Antibody design against a GntR family regulator

The binder, an antibody Fv, covers a patch of helices and loops near the N-terminus of a DNA-binding GntR family transcriptional regulator from Streptosporangium. The patch mixes arginines with aromatic and aliphatic side chains. All structures and binding effects here are model predictions, and experiments might show something different.

Target sequence, possibly one domain of the protein: MTIDPTSHEPRYRQLARLLRERIDAGDYRPGQRLPSEERLEQIYGLGRNAVRDALRILKAEGVVRTVTGSGSYVRGRQEVTMVRVTSGAVIATRMPTAEERQALGLDEGVALFVVERPGQEPEVLAGDRTTLIVE

Starting design: VH: EVQLVESGGGLVQPGGSLRLSCAASEFSVSSYVMSWVRQAPGKGLEWVSVIFVGGKTDYADSVKGRFTISRDSSKNTLYLQMNSLRAEDTAVYYCARLNLYNAIDYWGQGTLVTVSS VL: DIQMTQPPSPLFASVGDRVTITCRASQSIKDDLAWYQQKPGKAPKLLIYKASILQSGVPSRFSGSGSETEFTLTISSLQPDDFATYYCQQTDKTPWTFGQGTKVEIK

Predicted complex (target, then binder):
Amino acid sequence: MTIDPTSHEPRYRQLARLLRERIDAGDYRPGQRLPSEERLEQIYGLGRNAVRDALRILKAEGVVRTVTGSGSYVRGRQEVTMVRVTSGAVIATRMPTAEERQALGLDEGVALFVVERPGQEPEVLAGDRTTLIVE
Amino acid sequence: EVQLVESGGGLVQPGGSLRLSCAASEFSVSSYVMSWVRQAPGKGLEWVSVIFVGGKTDYADSVKGRFTISRDSSKNTLYLQMNSLRAEDTAVYYCARLNLYNAIDYWGQGTLVTVSS
Amino acid sequence: DIQMTQPPSPLFASVGDRVTITCRASQSIKDDLAWYQQKPGKAPKLLIYKASILQSGVPSRFSGSGSETEFTLTISSLQPDDFATYYCQQTDKTPWTFGQGTKVEIK
Repeated sequence: MTIDPTSHEPRYRQLARLLRERIDAGDYRPGQRLPSEERLEQIYGLGRNAVRDALRILKAEGVVRTVTGSGSYVRGRQEVTMVRVTSGAVIATRMPTAEERQALGLDEGVALFVVERPGQEPEVLAGDRTTLIVE
Repeated sequence: EVQLVESGGGLVQPGGSLRLSCAASEFSVSSYVMSWVRQAPGKGLEWVSVIFVGGKTDYADSVKGRFTISRDSSKNTLYLQMNSLRAEDTAVYYCARLNLYNAIDYWGQGTLVTVSS
Repeated sequence: DIQMTQPPSPLFASVGDRVTITCRASQSIKDDLAWYQQKPGKAPKLLIYKASILQSGVPSRFSGSGSETEFTLTISSLQPDDFATYYCQQTDKTPWTFGQGTKVEIK
């Protein structure tokens, strides 16, 4: 797989796919730092904005995380919290507001579970670290 | 798993030409930075050339203008066209696949090029 | 061009020894350094990249350290399989130059 300039898919989306494939294949381990933006520009022959857009896609998908001043890293494993859900509960999903994302420390692309139980306030749970068990 | 198999080496007179081939398996040559590295008999390693995923190329000064790196995606093969060969080009030539940090994570077995009268 | 210098060969050692091989760059290469092992008649094998990251499948007795201009490959307890020639390579700027190699031989 390579970047095809004649494709209907923009080059930055192609790059995001290629990097995702390498990460999924285990070429880069969880927690491993990706090459600099400058290195990726050189390797793929793409401009700075295309490389940044590709990394933004990977960040939004939860494949990588960015540490300001340090670079982008393959996302590590998350500890999963088990939450019981019983008859009468209503479960919905939605994307967080910007305020919720900041307050809960959510990476881009992470949705919320909203669990409503009779007589209780809705419980908001991070989708990347929660497993719901129906009992 | 990943394999790189070089061919096309041999004996050639000074001023002659050869084309080296490197057949790749289990990955696409156009998806990785690919390189040639050589080693004269009994000597150390010398980087020769690179082709980046985006297609840009670069060469060691000692071979610039005489050697051309290229690839053919349909045959999954890397090439090194060597023209105006000199005695100092005598070496084992290795095909190399680079990781995203430009380190060589897979090497071929090498093919010997001998430039002699 | 960036020159890479390794100590004179050979380096004599015994099985079980801690072996340290140094590599010096003529200018800063940050941490863009790779180490390779080569045995006679064989292609080189990647051990370490980015100065300190161990390549998959390489025994943990190998480690790398250093930055800028001074780098070290360490074998914590030399094994019979480790008698070989070791090359450093800068991967910062083309031409990606190698050191001349350090051969580790049995004492």

HC and LC mark the antibody's heavy and light chains, each numbered sequentially. Residues without either label belong to the target.

At the start, HC CDR-H1 meets M1, R22 and D27, while CDR-H2 lies along the helix end formed by Q42, I43 and Y44. CDR-H3 reaches Y28, R33, P35 and R39, and the light chain sits beside Q32 and R33. Each round alters the baseline, the best design so far.

Round 1. Q: What happens with HC Y32Q in CDR-H1 and HC L100W in CDR-H3? A: The pair is predicted to be neutral, so the baseline stays. The glutamine trades the tyrosine's packing on R22 and hydrogen bond to D27 for a hydrogen bond to R22. The tryptophan reaches L19, I23 and L34 but gives up the leucine's contacts with I43 and Y44. HC S31 also loses its bond to the M1 backbone, and LC K50 comes near the like-charged R39. Gains and losses may simply cancel.

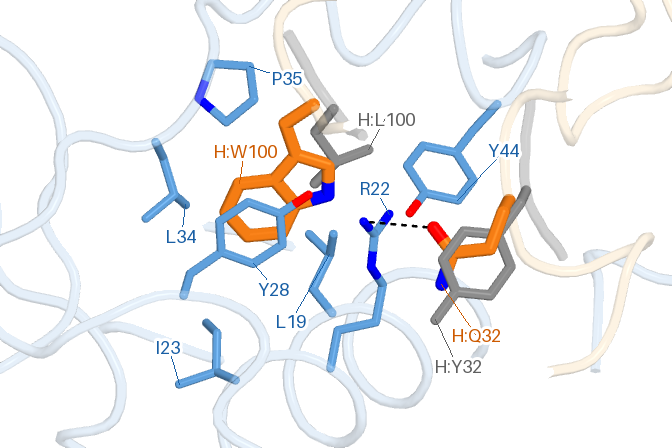
HC L100W and HC Y32Q near target R22, Y28 and P35, with old side chains gray, new ones orange and target residues blue. Only one of the repeated predictions is pictured each time, with dashes for its possible hydrogen bonds; the text goes by what most predictions agree on, which may be fewer bonds.

Round 2. Q: How does the design respond to HC S31R in CDR-H1 and HC V53G in CDR-H2? A: Predicted affinity falls sharply, and both are dropped. The model cannot place this variant reliably, so only the old contacts guide us. HC S31 bonds to M1 and R22, and arginine would bring bulk and positive charge close to the latter. HC V53 rests against I43 and Y44, which glycine has no side chain to cover. Either could be responsible.

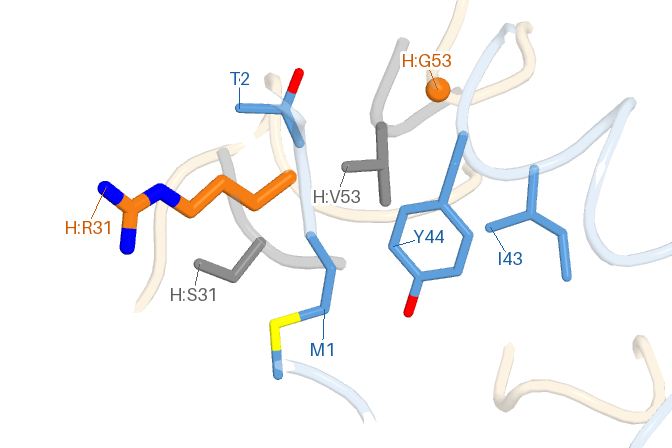
HC V53G and HC S31R with target M1, T2, I43 and Y44.

Round 3. Q: What about HC F52Y and HC G54L, both in CDR-H2? A: This variant badly underperforms in silico and is discarded, with no dependable pose to inspect. In the baseline, HC F52 lies against Q42 and I43, and HC G54 makes a backbone-to-backbone hydrogen bond with I43. Such a close approach may leave little room for a leucine, or the added hydroxyl may fit poorly.

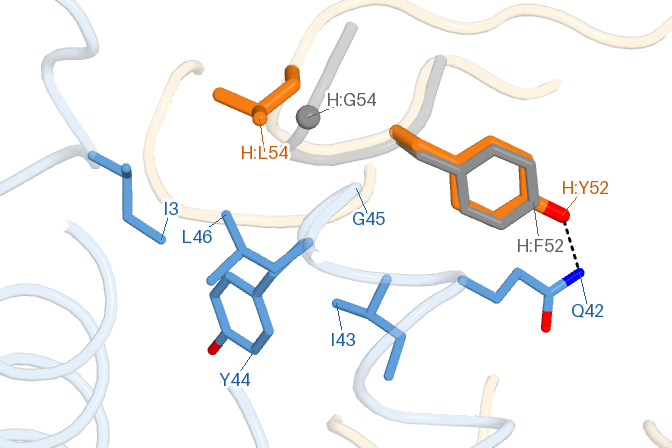
HC G54L and HC F52Y beside target Q42, I43, Y44 and G45.

Round 4. Q: Suppose we combine HC F52S with LC S56Y in CDR-L2? A: The combination is predicted to be strongly deleterious, and the baseline holds. Again the binding geometry is uncertain. Serine would remove the ring covering Q42 and I43, whereas LC S56 only grazes R29. The lost ring is a plausible cause, though a bulky tyrosine at the rim could also interfere.

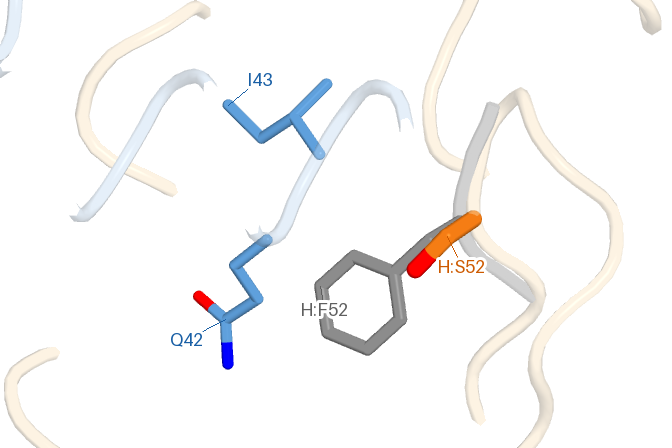
HC F52S, overlaid on the baseline pose, with target Q42 and I43.

Round 5. Q: Where do HC Y32N and HC Y101M, in CDR-H3, take us? A: Predicted affinity rises, and this becomes the baseline. The asparagine hydrogen-bonds to R22, replacing the tyrosine's contacts with R22 and D27. The methionine settles against L34 and P35, giving up Y28 and a bond to the R33 backbone. An amide oxygen suits arginine, and a flexible nonpolar chain suits leucine and proline, but we cannot divide the credit.

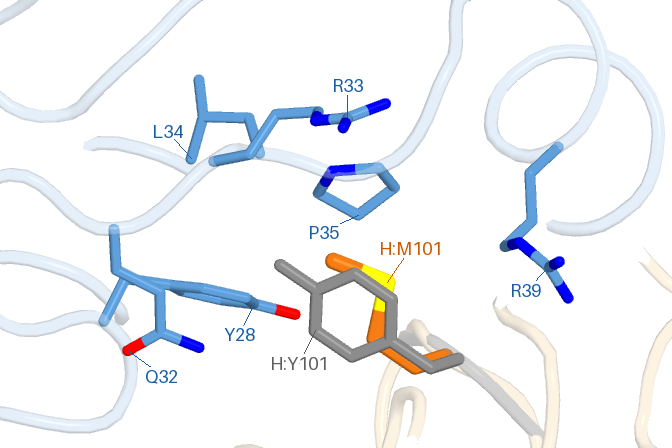
HC Y101M among target Y28, Q32, R33, L34 and P35.

Round 6. Q: What follows from HC N102L in CDR-H3 and LC I53V in CDR-L2? A: The variant outperforms the baseline by a wide margin in silico, and both changes are kept. The asparagine only brushed R39, Q42 and I43, while leucine packs against R39 and I43. Arginine has a hydrocarbon stem, so it can offer a nonpolar surface despite its charge. The valine loosens the isoleucine's contact with Q32. The new leucine packing seems the likelier source of the gain, although neither change is tested alone.

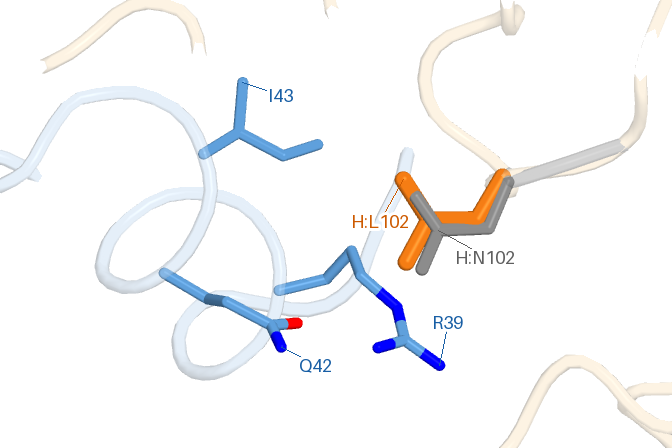
HC N102L with target R39, Q42 and I43.

Round 7. Q: How do HC S31T and HC L100I fare? A: Predicted affinity drops steeply, so neither is adopted. Threonine touches M1 and T2 but lacks the serine's hydrogen bond to the M1 backbone. Isoleucine keeps the packing on Y28, P35 and Y44, yet loses R22, I43 and the backbone bond to Y28. Both new residues branch at the beta carbon, which may crowd the backbone. Even chemically similar replacements can be costly.

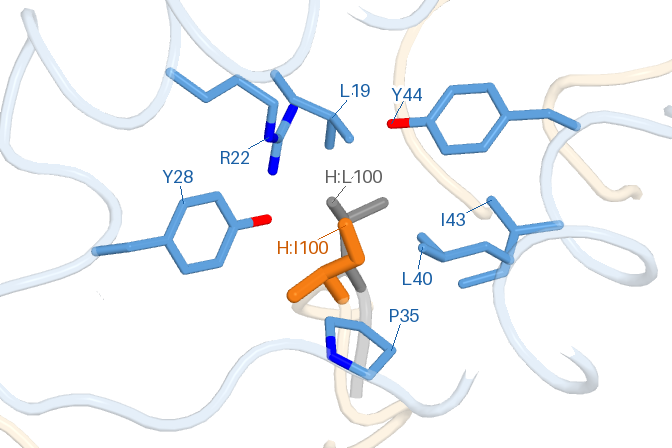
HC L100I surrounded by target R22, Y28, P35, I43 and Y44.

Round 8. Q: What is the effect of HC F52A with LC D31N in CDR-L1? A: It is predicted to be severely deleterious, and the baseline stands. Alanine merely skims Q42 through G45, and the asparagine loses the aspartate's faint contact with R33. The antibody shifts, so that HC G54 bonds to Y44 in place of I43, HC N32 releases R22 and HC L100 leaves P35. New contacts with T2 and G45 apparently do not compensate. Together with rounds 3 and 4, this suggests that the phenylalanine helps seat the binder.

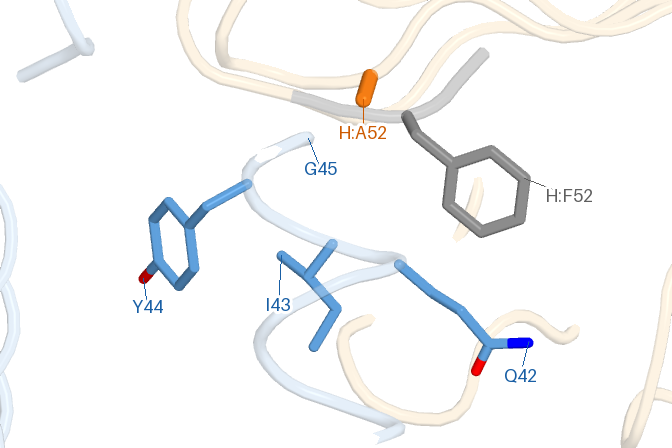
HC F52A facing target Q42, I43, Y44 and G45.

Round 9. Q: And if CDR-H3 receives HC L100D and HC L102F? A: The design underperforms in silico and is set aside. Aspartate forms a salt bridge with R22 and a hydrogen bond with Y28, but loses Y44. Phenylalanine adds Q42 to the packing on R39 and I43. Meanwhile HC N32 loses R22, HC M101 loses L34, and HC S31 no longer packs on M1. The salt bridge may just displace an existing partner of R22, while paying to bury a charge.

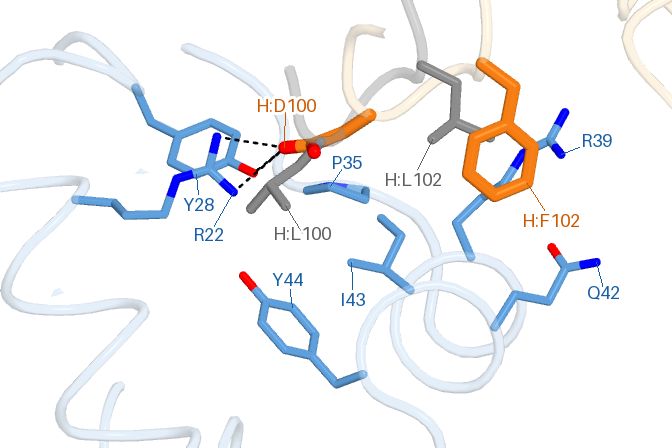
HC L100D and HC L102F with target R22, Y28, P35, R39 and I43.

Round 10. Q: What do we expect from HC L100G together with HC M101Y? A: The pair is predicted to be beneficial and forms the new baseline. Glycine gives up the leucine's broad packing and its backbone bond to Y28. The restored tyrosine lies against Y28, Q32 and P35, hydrogen-bonding to Q32 and the R33 backbone, and LC D31 gains a salt bridge with R33. Perhaps glycine lets the loop relax and seat the tyrosine better. If so, the best residue at HC 101 depends on its neighbours.

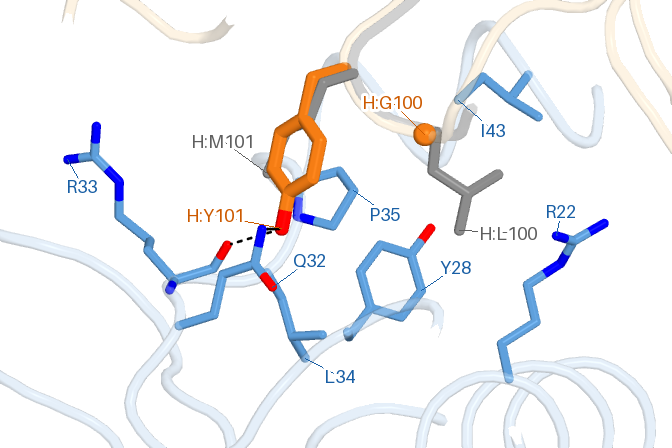
HC M101Y and HC L100G near target Y28, Q32, R33 and P35.

Round 11. Q: How about HC G54D with HC L102H? A: Predicted affinity falls a long way, and both are rejected. No trustworthy complex emerges. Aspartate adds a side chain where the glycine backbone meets I43, as leucine did in round 3. Histidine puts a polar ring where leucine covered R39 and I43. Either might disrupt the fit around I43.

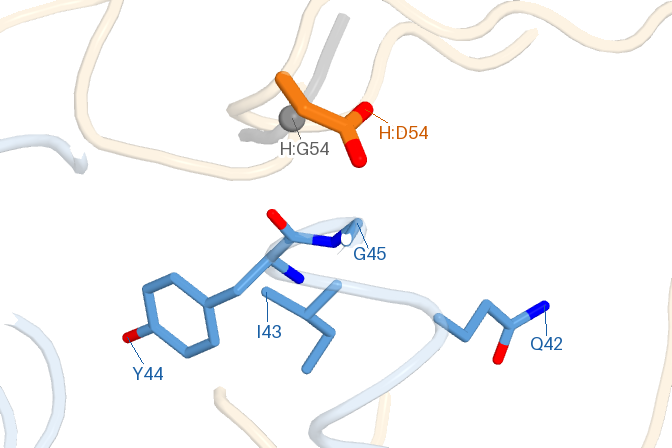
HC G54D, superimposed on the baseline pose, beside target Q42, I43, Y44 and G45.

Round 12. Q: What comes of HC G100W and HC L102M? A: These changes are predicted to be deleterious, leaving the baseline in place. Tryptophan packs on L19, R22, I23, Y28 and P35 and restores the backbone bond to Y28. Methionine keeps the leucine's partners, R39 and I43, while HC S31 loses its backbone bond to R22. The contacts do not readily explain the decline. As in round 1, the variant with tryptophan reaches further into the target without coming out ahead.

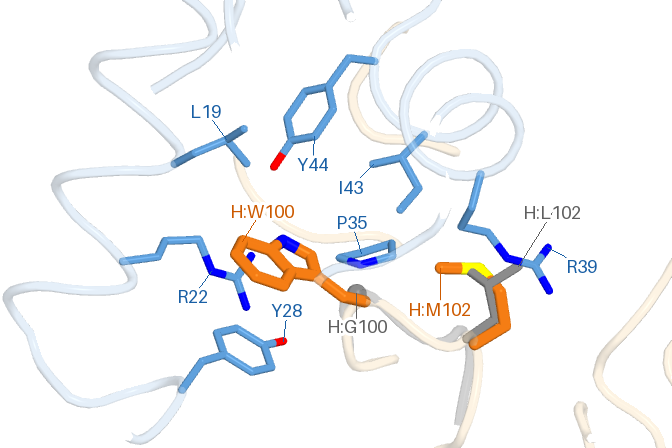
HC G100W and HC L102M with target L19, R22, Y28, P35, R39 and I43.

Round 13. Q: What happens with HC V33I in CDR-H1 and HC Y101S? A: In silico, the variant underperforms heavily and is not kept. Isoleucine touches I43 just as valine did, but serine retains none of the tyrosine's contacts. HC L102 also loses I43, and LC Y49 loses its bond to Q32. Since both tyrosine and methionine have served at HC 101, the position probably needs enough length to reach P35.

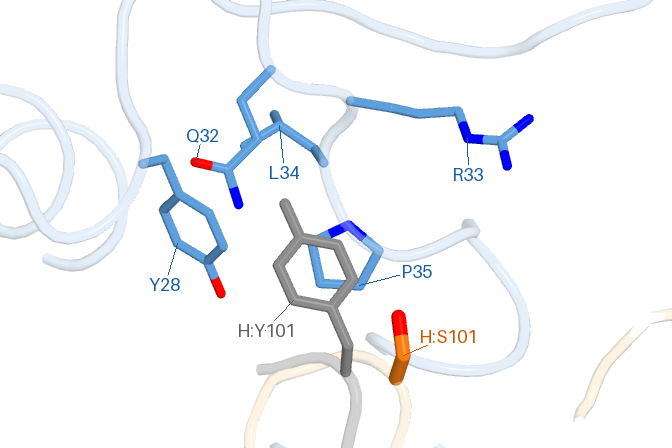
HC Y101S with target Y28, Q32, R33, L34 and P35.

Round 14. Q: How does the design take HC N32A and HC V53L? A: A large fall in predicted affinity leaves the baseline unchanged. Alanine cannot make the asparagine's hydrogen bond to R22. Leucine preserves the valine's contacts with I43 and Y44, but HC S31 loses its bond to the M1 backbone and HC Y101 its bond to Q32. The missing polar contacts are a likely cost, though the larger leucine may contribute by nudging the interface.

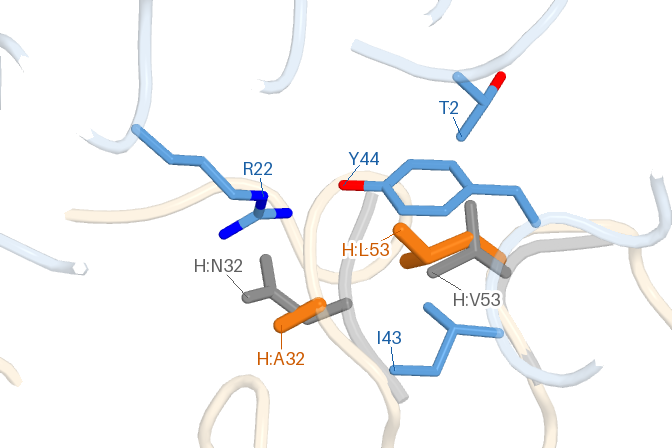
HC V53L and HC N32A with target T2, R22, I43 and Y44.

The best design overall is the round 10 baseline, which far outperforms the start in silico and has a confidently modelled interface. It carries HC Y32N, HC L100G, HC N102L and LC I53V, with HC Y101 back in place.

Final design: VH: EVQLVESGGGLVQPGGSLRLSCAASEFSVSSNVMSWVRQAPGKGLEWVSVIFVGGKTDYADSVKGRFTISRDSSKNTLYLQMNSLRAEDTAVYYCARLNGYLAIDYWGQGTLVTVSS VL: DIQMTQPPSPLFASVGDRVTITCRASQSIKDDLAWYQQKPGKAPKLLIYKASVLQSGVPSRFSGSGSETEFTLTISSLQPDDFATYYCQQTDKTPWTFGQGTKVEIK

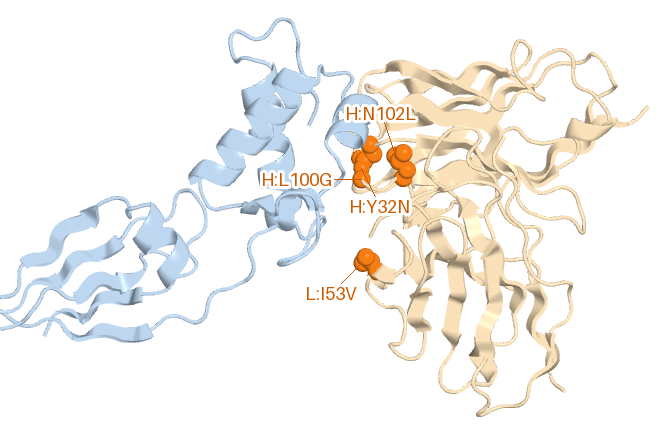
The whole final complex, with the target pale blue, the binder pale orange and side chains that differ from the start as orange spheres.

What does this target want? With the caution that changes always came in pairs, the predictions favor a snug nonpolar cover for I43: valine at HC 33 and HC 53, phenylalanine at HC 52 and leucine at HC 102. Glycine at HC 54 joins HC V53 in bonding to the I43 backbone. Small polar residues, HC S31 and HC N32, suit M1 and R22. HC 101 needs a long side chain against P35, best supplied here by tyrosine next to glycine at HC 100. On the light chain, LC D31 and LC D32 form salt bridges with R33 and R39, and LC Y49 bonds to Q32.

The predictions discourage shrinking HC 52 or HC 101, adding a side chain at HC 54, removing the hydrogen-bonding group at HC 32, replacing leucine at HC 102, and filling HC 100 merely to gain contacts.